# Shaping a nanobody against an ABM domain

A surface built from loops and the edges of helices and strands poses two chemical problems at once. Its prolines and hydrophobic side chains need close-fitting nonpolar cover, while the charged groups among them need either water or a polar partner. The target here, an ABM domain-containing protein from Actinomycetota, presents such a surface to a nanobody.

Target sequence: MDTIGFIAPLLPGKTETDRVAMTSCWRGERKEAYERSRRRLGITREAVFIQPTPNGDVAVVYWEADDVGAALKGMAASDDPFDEWFRDHVREVHGVNLEDGFPPPEQVMDFRAS

Starting nanobody: QVQLQESGGGLVQAGGSLRLTCALSERIDSRYYLGWFRQPPGKEREFVASLFWRDDSTHYTDSVKGRFTISRDNAENTLYLQMNSLKTEDTAVYYCAATRLDRDTIGYNKTYWGQGTQVTVSS

Backbone model:
């Protein structure tokens, strides 16, 4: 079981776009495609929060996965239509290419009750 | 620090056209996300249009699709907003913005804003 938590700043004007997109995956028309993608990638939990800050909104992302590195590589290289859409979405709202990766955050503690 | 200066605002009748210009003090390259925003009277600033330098992809808020066009001129280091078929609800102060994207500092991008140019659409 791997975990990762990271932040992804939202570009100006893109918060609602991201909220609608994430809701469509969680409870909307993309739910089945999203769940298939995440199961294939071995991602067992994904939580996304939007945190307002004085410098703009920030997405806070948390994963539990079988292998975070493999999941990131698989998501970046996939030709699954949902994964292609997701990479385009990330580019639109965060201004990054998922294929380029990002500096890994350091995990400094991990407590799980029961 | 990137400085931005908007121009081209003014008073125009509904159905008319205006072209806004944004001059940037720093050369635009593939690291930039550029955009136009507007603040209607008594409301919060809202997104209008954006352009990614790297691939020229553009995005528009629904209320302006088909009427507004964002574009750039590399030689003049400028961003444009062509506004056609203007409506009274387009009345706002229009701002250009430039965000320099930095892969190595994924935590925070820095956005630079212009001072704004007034667009008033009369019925």
């Amino acid at each position: 079981m791997d975990t990762i938590g990271f932040i992804a700043p939202l570009l100006p004007g893109k918060t609602e776009t991201d909220r609608v997109a994430m809701t469509s995956c969680w409870r909307g028309e993309r739910k089945e495609a999203y769940e298939r993608s995440r199961r294939r990638l071995g991602i067992t939990r994904e939580a996304v929060f939007i945190q307002p800050t004085p410098n703009g909104d920030v997405a806070v992302v948390y994963w539990e996965a079988d292998d975070v590195g493999a999941a990131l590589k698989g998501m970046a290289a996939s030709d699954d239509p949902f994964d292609e859409w997701f990479r385009d979405h990330v580019r639109e709202v965060h201004g990054v290419n998922l294929e380029d990766g990002f500096p890994p955050p350091e995990q400094v503690m991990d407590f799980r009750a029961s | 620090q990137v400085q931005l200066q908007e121009s081209g605002g003014g008073l125009v009748q509904a159905g008319g056209s205006l072209r806004l210009t944004c001059a940037l003090s720093e050369r635009i390259d593939s690291r930039y996300y550029l955009g136009w925003f507007r603040q209607p009277p008594g409301k919060e600033r809202e997104f209008v249009a954006s352009l990614f330098w790297r691939d020229d992809s553009t995005h528009y808020t629904d209320s302006v699709k088909g009427r507004f066009t964002i574009s750039r001129d590399n030689a003049e280091n400028t961003l444009y907003l062509q506004m056609n078929s203007l409506k009274t609800e387009d009345t706002a102060v229009y701002y250009c913005a430039a965000t320099r994207l930095d892969r190595d500092t994924i935590g925070y991008n820095k956005t630079y804003w212009g001072q704004g140019t007034q667009v008033t659409v009369s019925s």

All structures and changes in binding described here are computed predictions, not measurements. Each mutant is made from the current lead, the best design up to that point, and compared with it. Residues are numbered sequentially along each chain, not by an antibody scheme. Target residues are labelled as such; all others belong to the nanobody, whose binding loops are CDR1, CDR2 and CDR3.

## CDR2 and the flanks of CDR3

With W53V, the modelled interface deteriorates. Neither tryptophan nor valine keeps a lasting contact with the target from this CDR2 position, so the contacts do not explain the loss. The large ring may help shape its own loop, and W53 stays.

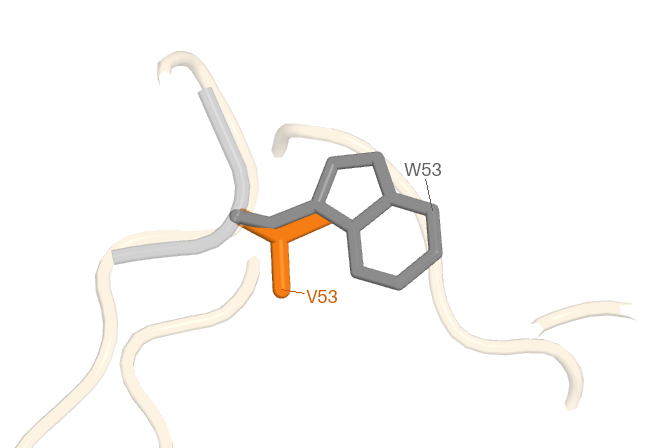
W53V is shown with the old side chain gray and the new one orange; target residues, blue in other close-ups, are too distant to be drawn. These views use one predicted model apiece and draw its polar contacts as dashes; the description keeps to bonds found in a majority of the models.

R54Y together with N109W makes the modelled interface deteriorate sharply. In the current lead, R54 in CDR2 forms a salt bridge with target D100, while N109 in CDR3 grazes target P9, L11 and H94. The mutant cannot be placed reliably on the target. Losing the charge pair or crowding the edge with tryptophan could each be responsible.

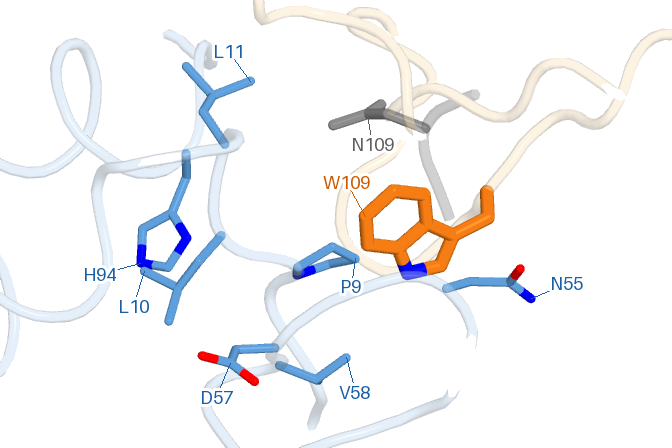
N109W is shown among target residues including P9, L11 and H94.

The single swap T99S causes a large deterioration in the modelled interface. T99, near the base of CDR3, only brushes target L11 and P12, yet serine leaves the binding position uncertain. The two side chains differ by one methyl group, which may support the loop in a way these light contacts do not reveal.

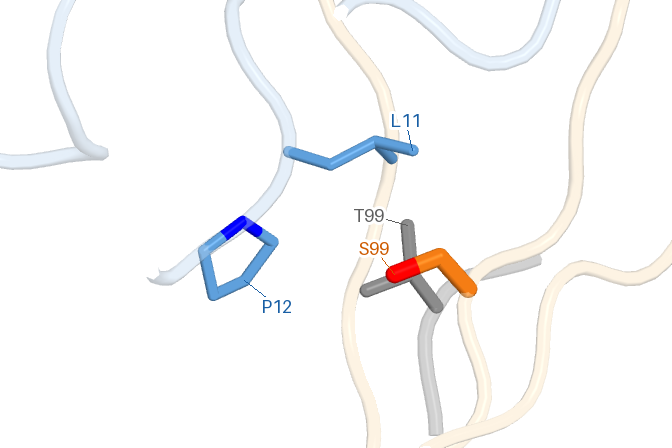
T99S is shown beside target L11 and P12.

When F52Y, R54K, D55T and I106R are combined, the modelled interface deteriorates severely. F52 had rested against target L11, E92 and G95, and I106 against target F102; R54 had paired with target D100, and D55 had skimmed target R91. No dependable complex emerges, and with packing and charge altered together, no one swap can be blamed.

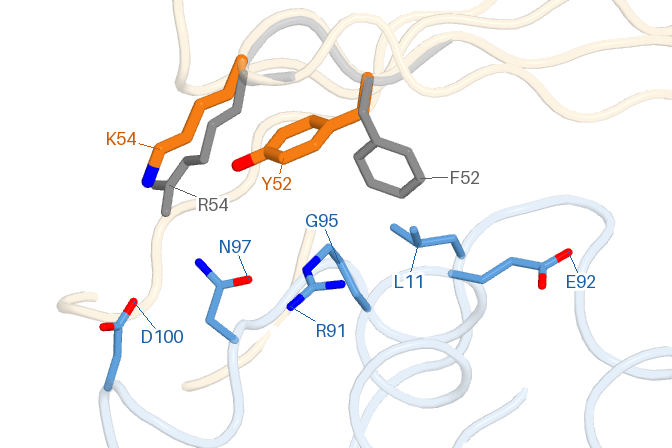
F52Y and R54K are laid onto the current lead's pose, near target L11, R91, E92, G95 and D100.

## CDR3 and the target's proline-bearing stretch

R103K leaves the modelled interface essentially unchanged. The CDR3 arginine lies against target D100, whereas lysine keeps the positive charge but finds no regular partner. That particular contact therefore seems dispensable in this design. With nothing gained, R103 stays.

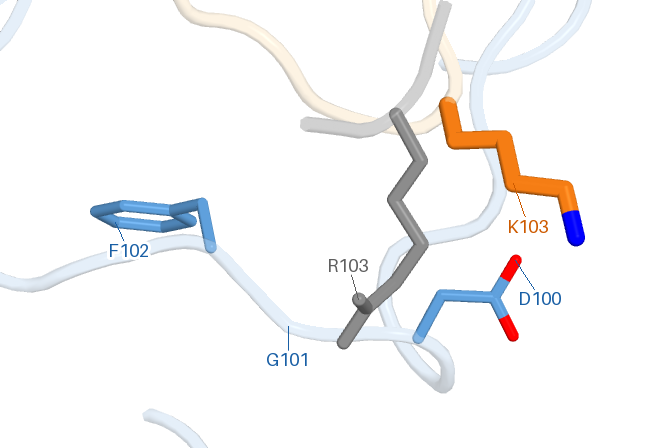
R103K is shown with target D100, G101 and F102.

The CDR3 pair G107S and Y108L makes the modelled interface deteriorate. Glycine had lightly touched target I7 and P9, and serine keeps only the touch on the proline. Leucine sits more firmly against target P9 than tyrosine did, so closer packing at one spot does not ensure a better prediction overall.

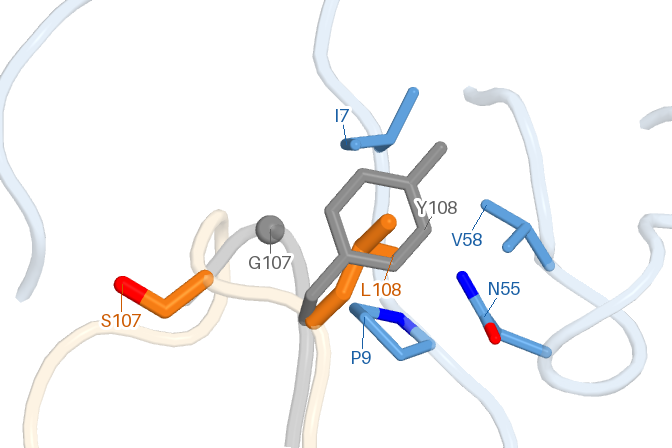
G107S and Y108L are shown with target I7, P9, N55 and V58.

With Y33E and D55S, the modelled interface deteriorates greatly. Y33 in CDR1 had covered target L11, P12 and K14 and hydrogen-bonded to the backbone of that proline; D55 had just reached target R91. The mutant has no well-defined placement. Trading a broad ring for a carboxylate beside nonpolar groups is a plausible cause, although D55S may contribute.

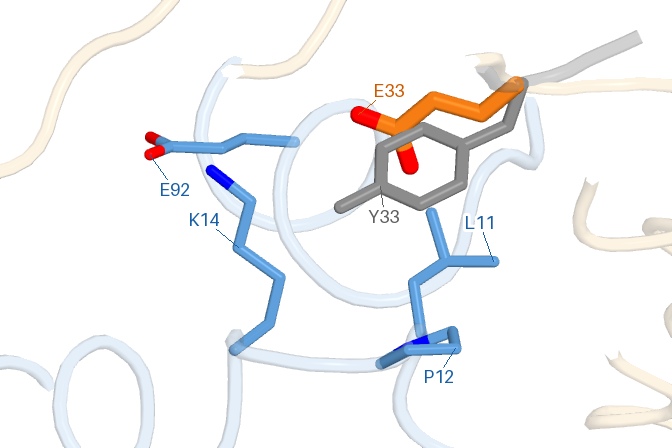
Y33E is overlaid on the current lead's pose, with target L11, P12, K14 and E92.

Pairing R103Y with T111I also brings a steep deterioration in the modelled interface. These CDR3 positions had leaned on target D100 and P12, respectively, and the new contacts cannot be assigned with confidence. Unlike the tolerated lysine, tyrosine removes the charge at 103, while isoleucine adds bulk at 111. Either might matter.

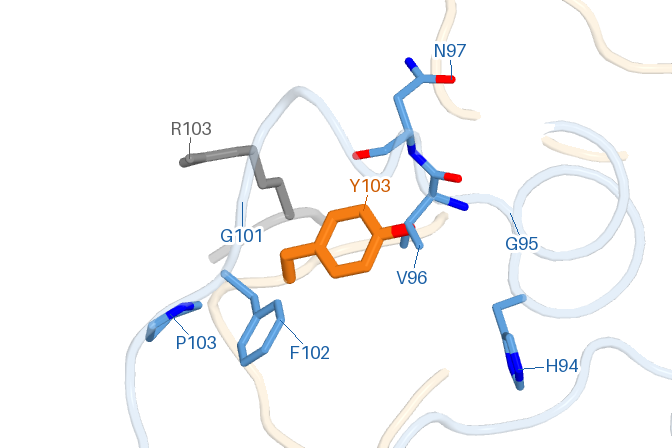
R103Y is laid onto the current lead's pose, near target residues including G95, V96, N97 and F102.

For the mutant carrying F52M, R103Y, Y108F and T111V, the modelled interface deteriorates heavily. It changes the ring lying on target L11, E92 and G95, the arginine against target D100, and the neighbours of target P9 and P12. No trustworthy arrangement results. R103Y and loss of the T111 hydroxyl recur from the previous mutant, but neither is tested alone. The starting design remains the current lead.

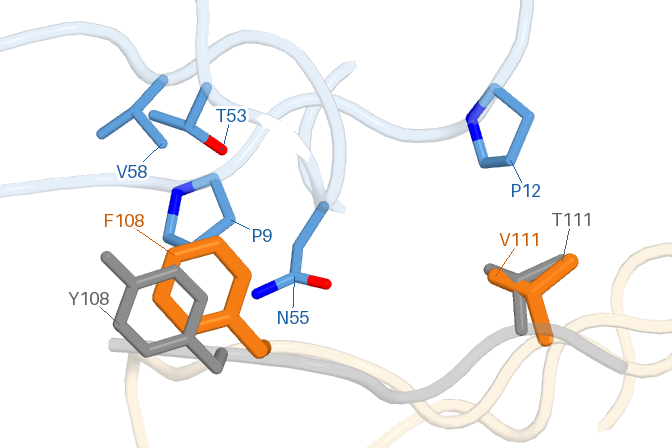
Y108F and T111V are shown with target P9, P12, T53, N55 and V58.

## The middle of CDR3 and the surface around target F102

With I106Q, the modelled interface improves. Isoleucine had pressed against target F102, while glutamine holds no persistent contact. Elsewhere, L101 gains target L11 and R103 gains target P9, as F52 leaves target G95. The benefit appears indirect, perhaps because CDR3 settles differently. This mutant becomes the current lead.

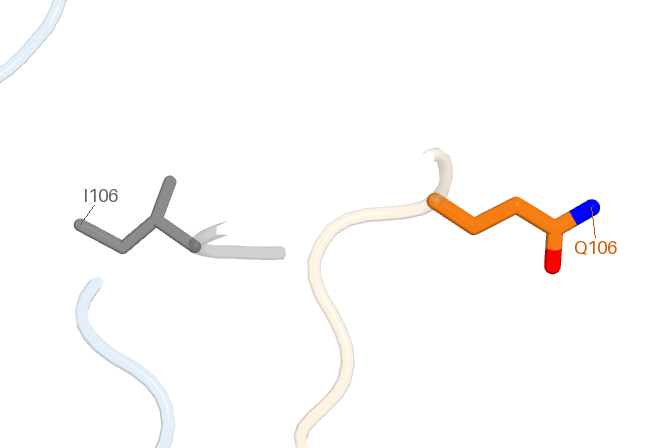
I106Q is shown with the old binder laid onto the new pose and no target residue near enough to draw.

Introducing Q106F and Y108F improves the modelled interface again. F106 nestles against target F102 and P103, and position 108 moves from target N55 to target I7 and P9. Phenyl rings suit both nonpolar patches, although their separate contributions are unknown. The nanobody also shifts: R103 leaves target P9 for a salt bridge with target D100, H59 loses target E92, and L101 loses target L11. Both swaps are carried forward.

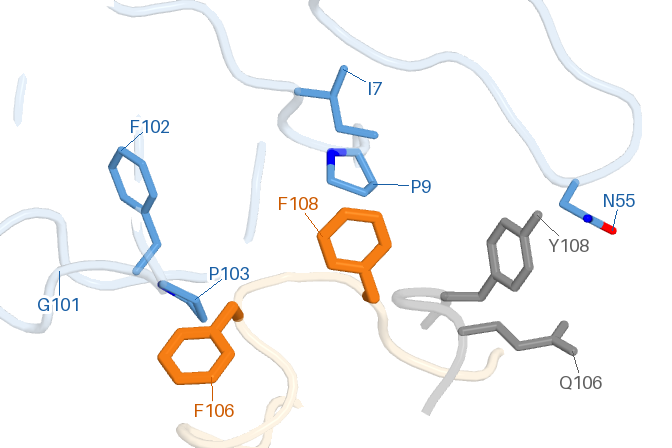
Q106F and Y108F are shown with target I7, P9, N55, F102 and P103.

Under S50K and L101I, the modelled interface deteriorates drastically. S50 in CDR2 had hydrogen-bonded to target K14, and L101 had lain over target G95. The mutant's position is unresolved. A lysine facing another lysine would be expected to repel it, and isoleucine's branching near the backbone may fit the flat glycine surface poorly.

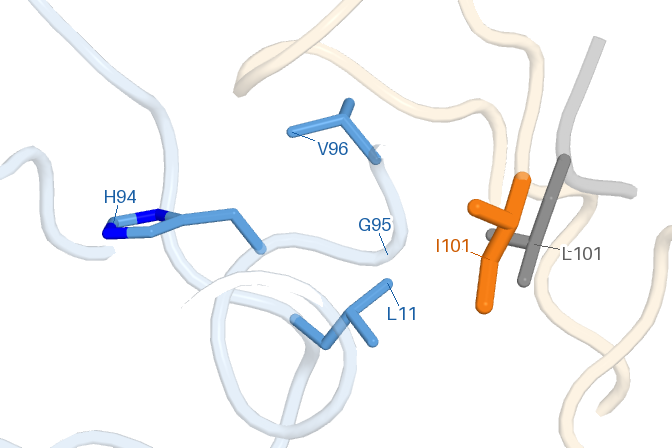
L101I is superposed on the current lead's pose, with target L11, H94, G95 and V96.

## The three loops between target P12 and R91

With Y33W, R54S, T105P and G107R together, the modelled interface improves. W33 gives up the tyrosine's backbone hydrogen bond but spreads across target L11, P12 and K14. R54 had by now come close to target R91, a like charge, and serine replaces that likely repulsion with a hydrogen bond.

In CDR3, P105 meets target V96 and F102 where threonine had no stable contact. R107 only grazes target P9, whereas glycine had also brushed target H94 and V96. Nearby, F52 moves from target L11 and E92 to target R91 and G95, F47 gains target K14, and F37 loses target G13. The credit cannot be divided among the swaps, and all four enter the current lead.

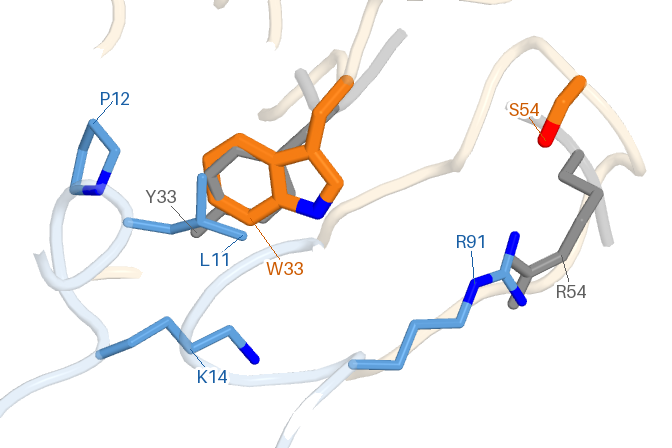
Y33W and R54S are shown with target L11, P12, K14 and R91.

F52V with F108R produces a large deterioration in the modelled interface. F52 had covered target R91 and G95, and F108 had occupied a patch formed by target P9, T53, N55 and V58. No convincing complex remains. Valine may be too short for the first site, and arginine would bring a charge into the uncharged second one.

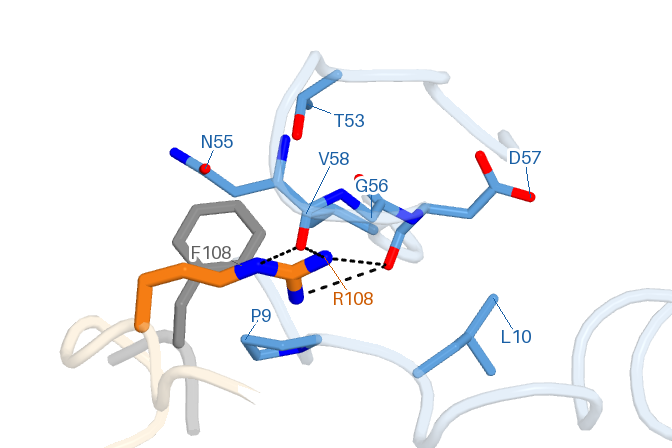
F108R is shown among target residues including P9, T53, N55 and V58.

When W33Y and R107G restore two starting residues, the modelled interface deteriorates sharply. Tyrosine still covers target L11, P12 and K14 and regains its backbone hydrogen bond, while glycine skims target P9 as arginine did. F52 recovers target L11 and E92, but F108 loses target T53 and framework W113 loses target P12. These modest differences do not readily explain so large a decline.

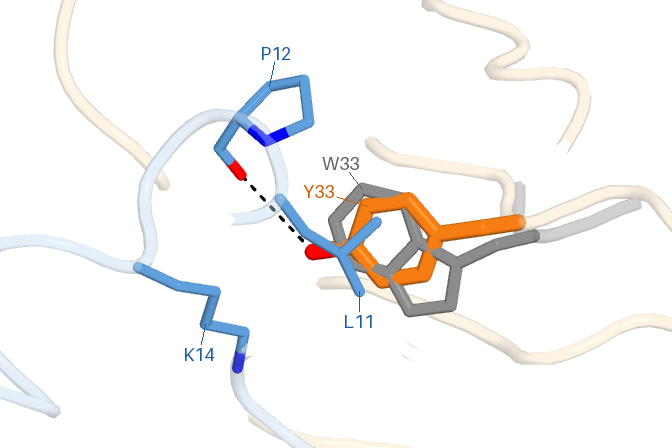
W33Y is shown against target L11, P12 and K14.

The swaps D55T and R107P make the modelled interface deteriorate severely. In the current lead, D55 forms a salt bridge with target R91, and R107 makes only glancing contact with target P9. The mutant cannot be positioned with confidence. Threonine removes the negative charge, and proline may force an unsuitable bend in CDR3.

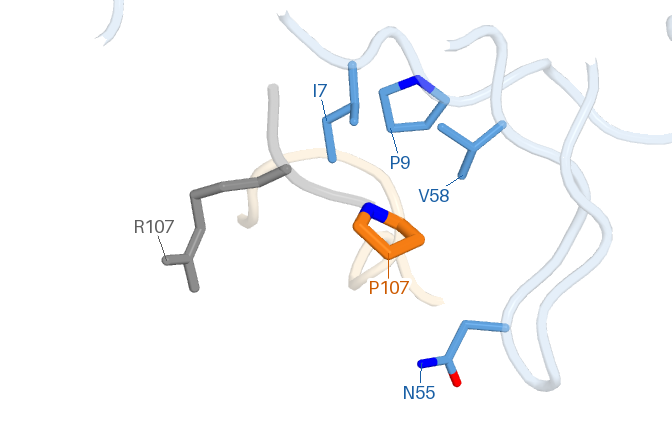
R107P is laid onto the current lead's pose, beside target I7, P9, N55 and V58.

Combining D55V with F108L likewise causes a major deterioration in the modelled interface. Valine cannot pair with target R91, and leucine offers less flat surface to the patch around target P9 and V58. The new binding geometry is uncertain, and either loss could account for it.

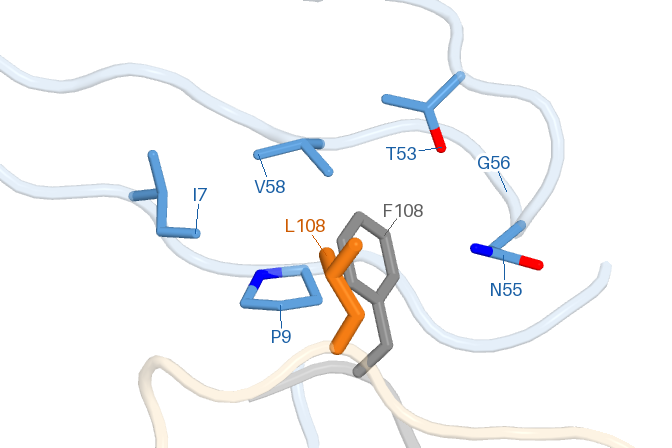
F108L is shown with target I7, P9, T53, N55, G56 and V58.

With W33S alone, the modelled interface deteriorates. Where tryptophan spanned target L11, P12 and K14, serine scarcely reaches the leucine. F52 gains target E92, but S57 loses its hydrogen bond to target R91. The result supports a broad ring at 33. Because the decline is smaller than for W33Y with R107G, it also hints that R107G contributed there.

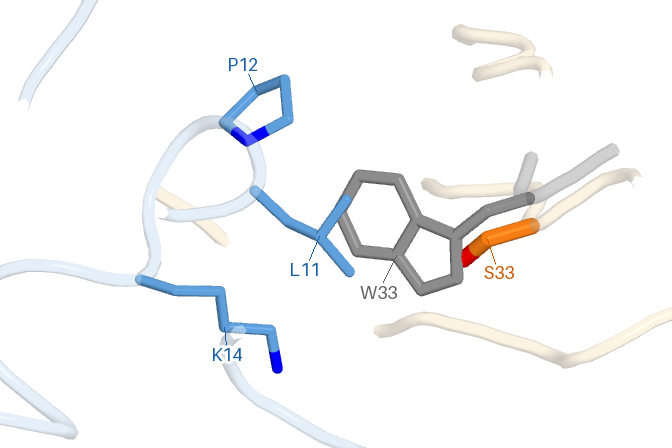
W33S is shown beside target L11, P12 and K14.

D55Y on its own makes the modelled interface deteriorate greatly. Tyrosine lies against target R91 and N97 and hydrogen-bonds to the latter, while F52 gains target L11 and E92. However, the salt bridge to target R91 disappears, along with the hydrogen bonds that S54 and S57 made to it. Aspartate appears to organize a polar cluster that added packing cannot replace, consistent with the steep decline of every mutant that changed D55.

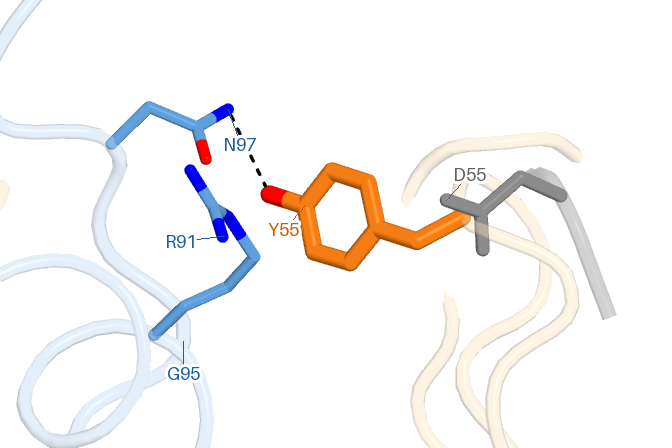
D55Y is shown with target R91, G95 and N97.

## The whole interface

The best design overall is the mutant that introduced Y33W, R54S, T105P and G107R. It also carries Y108F and I106F, the latter reached by way of glutamine. Its modelled interface is greatly improved over the start and is predicted with confidence.

Final nanobody: QVQLQESGGGLVQAGGSLRLTCALSERIDSRYWLGWFRQPPGKEREFVASLFWSDDSTHYTDSVKGRFTISRDNAENTLYLQMNSLKTEDTAVYYCAATRLDRDPFRFNKTYWGQGTQVTVSS

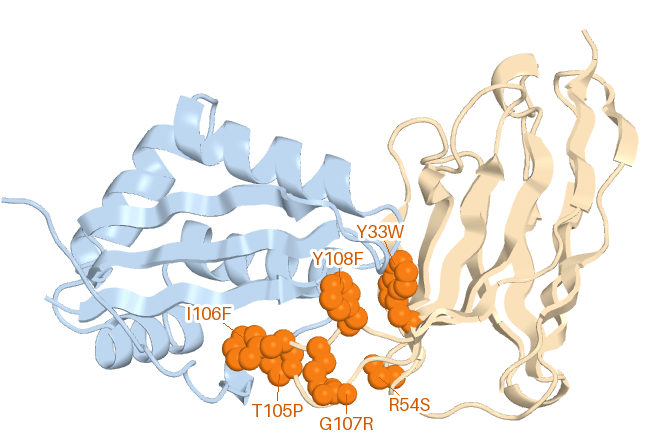
The final complex is shown with the target pale blue, the nanobody pale orange and the side chains that differ from the start as orange spheres.

The predictions favor broad nonpolar cover on the stretch from target L11 to K14. A large aromatic residue at 33, here tryptophan, lies across it, supported by F37, F47, T111 and W113. In CDR3, they favor a design with F108 on the patch around target P9 and V58, P105 against target V96 and F102, F106 against target F6 and F102, and L101 over target G95. Those three rings arrived in combined swaps, so the evidence supports them as a set.

At target R91, the predictions favor a negative charge at 55 with small hydrogen-bonding neighbours at 54 and 57, while F52 packs alongside and H59 meets target E92. They also favor keeping W53 and T99, and possibly R107, despite their sparse contacts. The clearest things to avoid are removing the charge at 55 and trimming the side chains at 33, 53 or 99. More tentatively, the predictions argue against replacing F52, putting charge into the packing sites at 33 and 108, or setting a positive side chain next to target K14 or R91.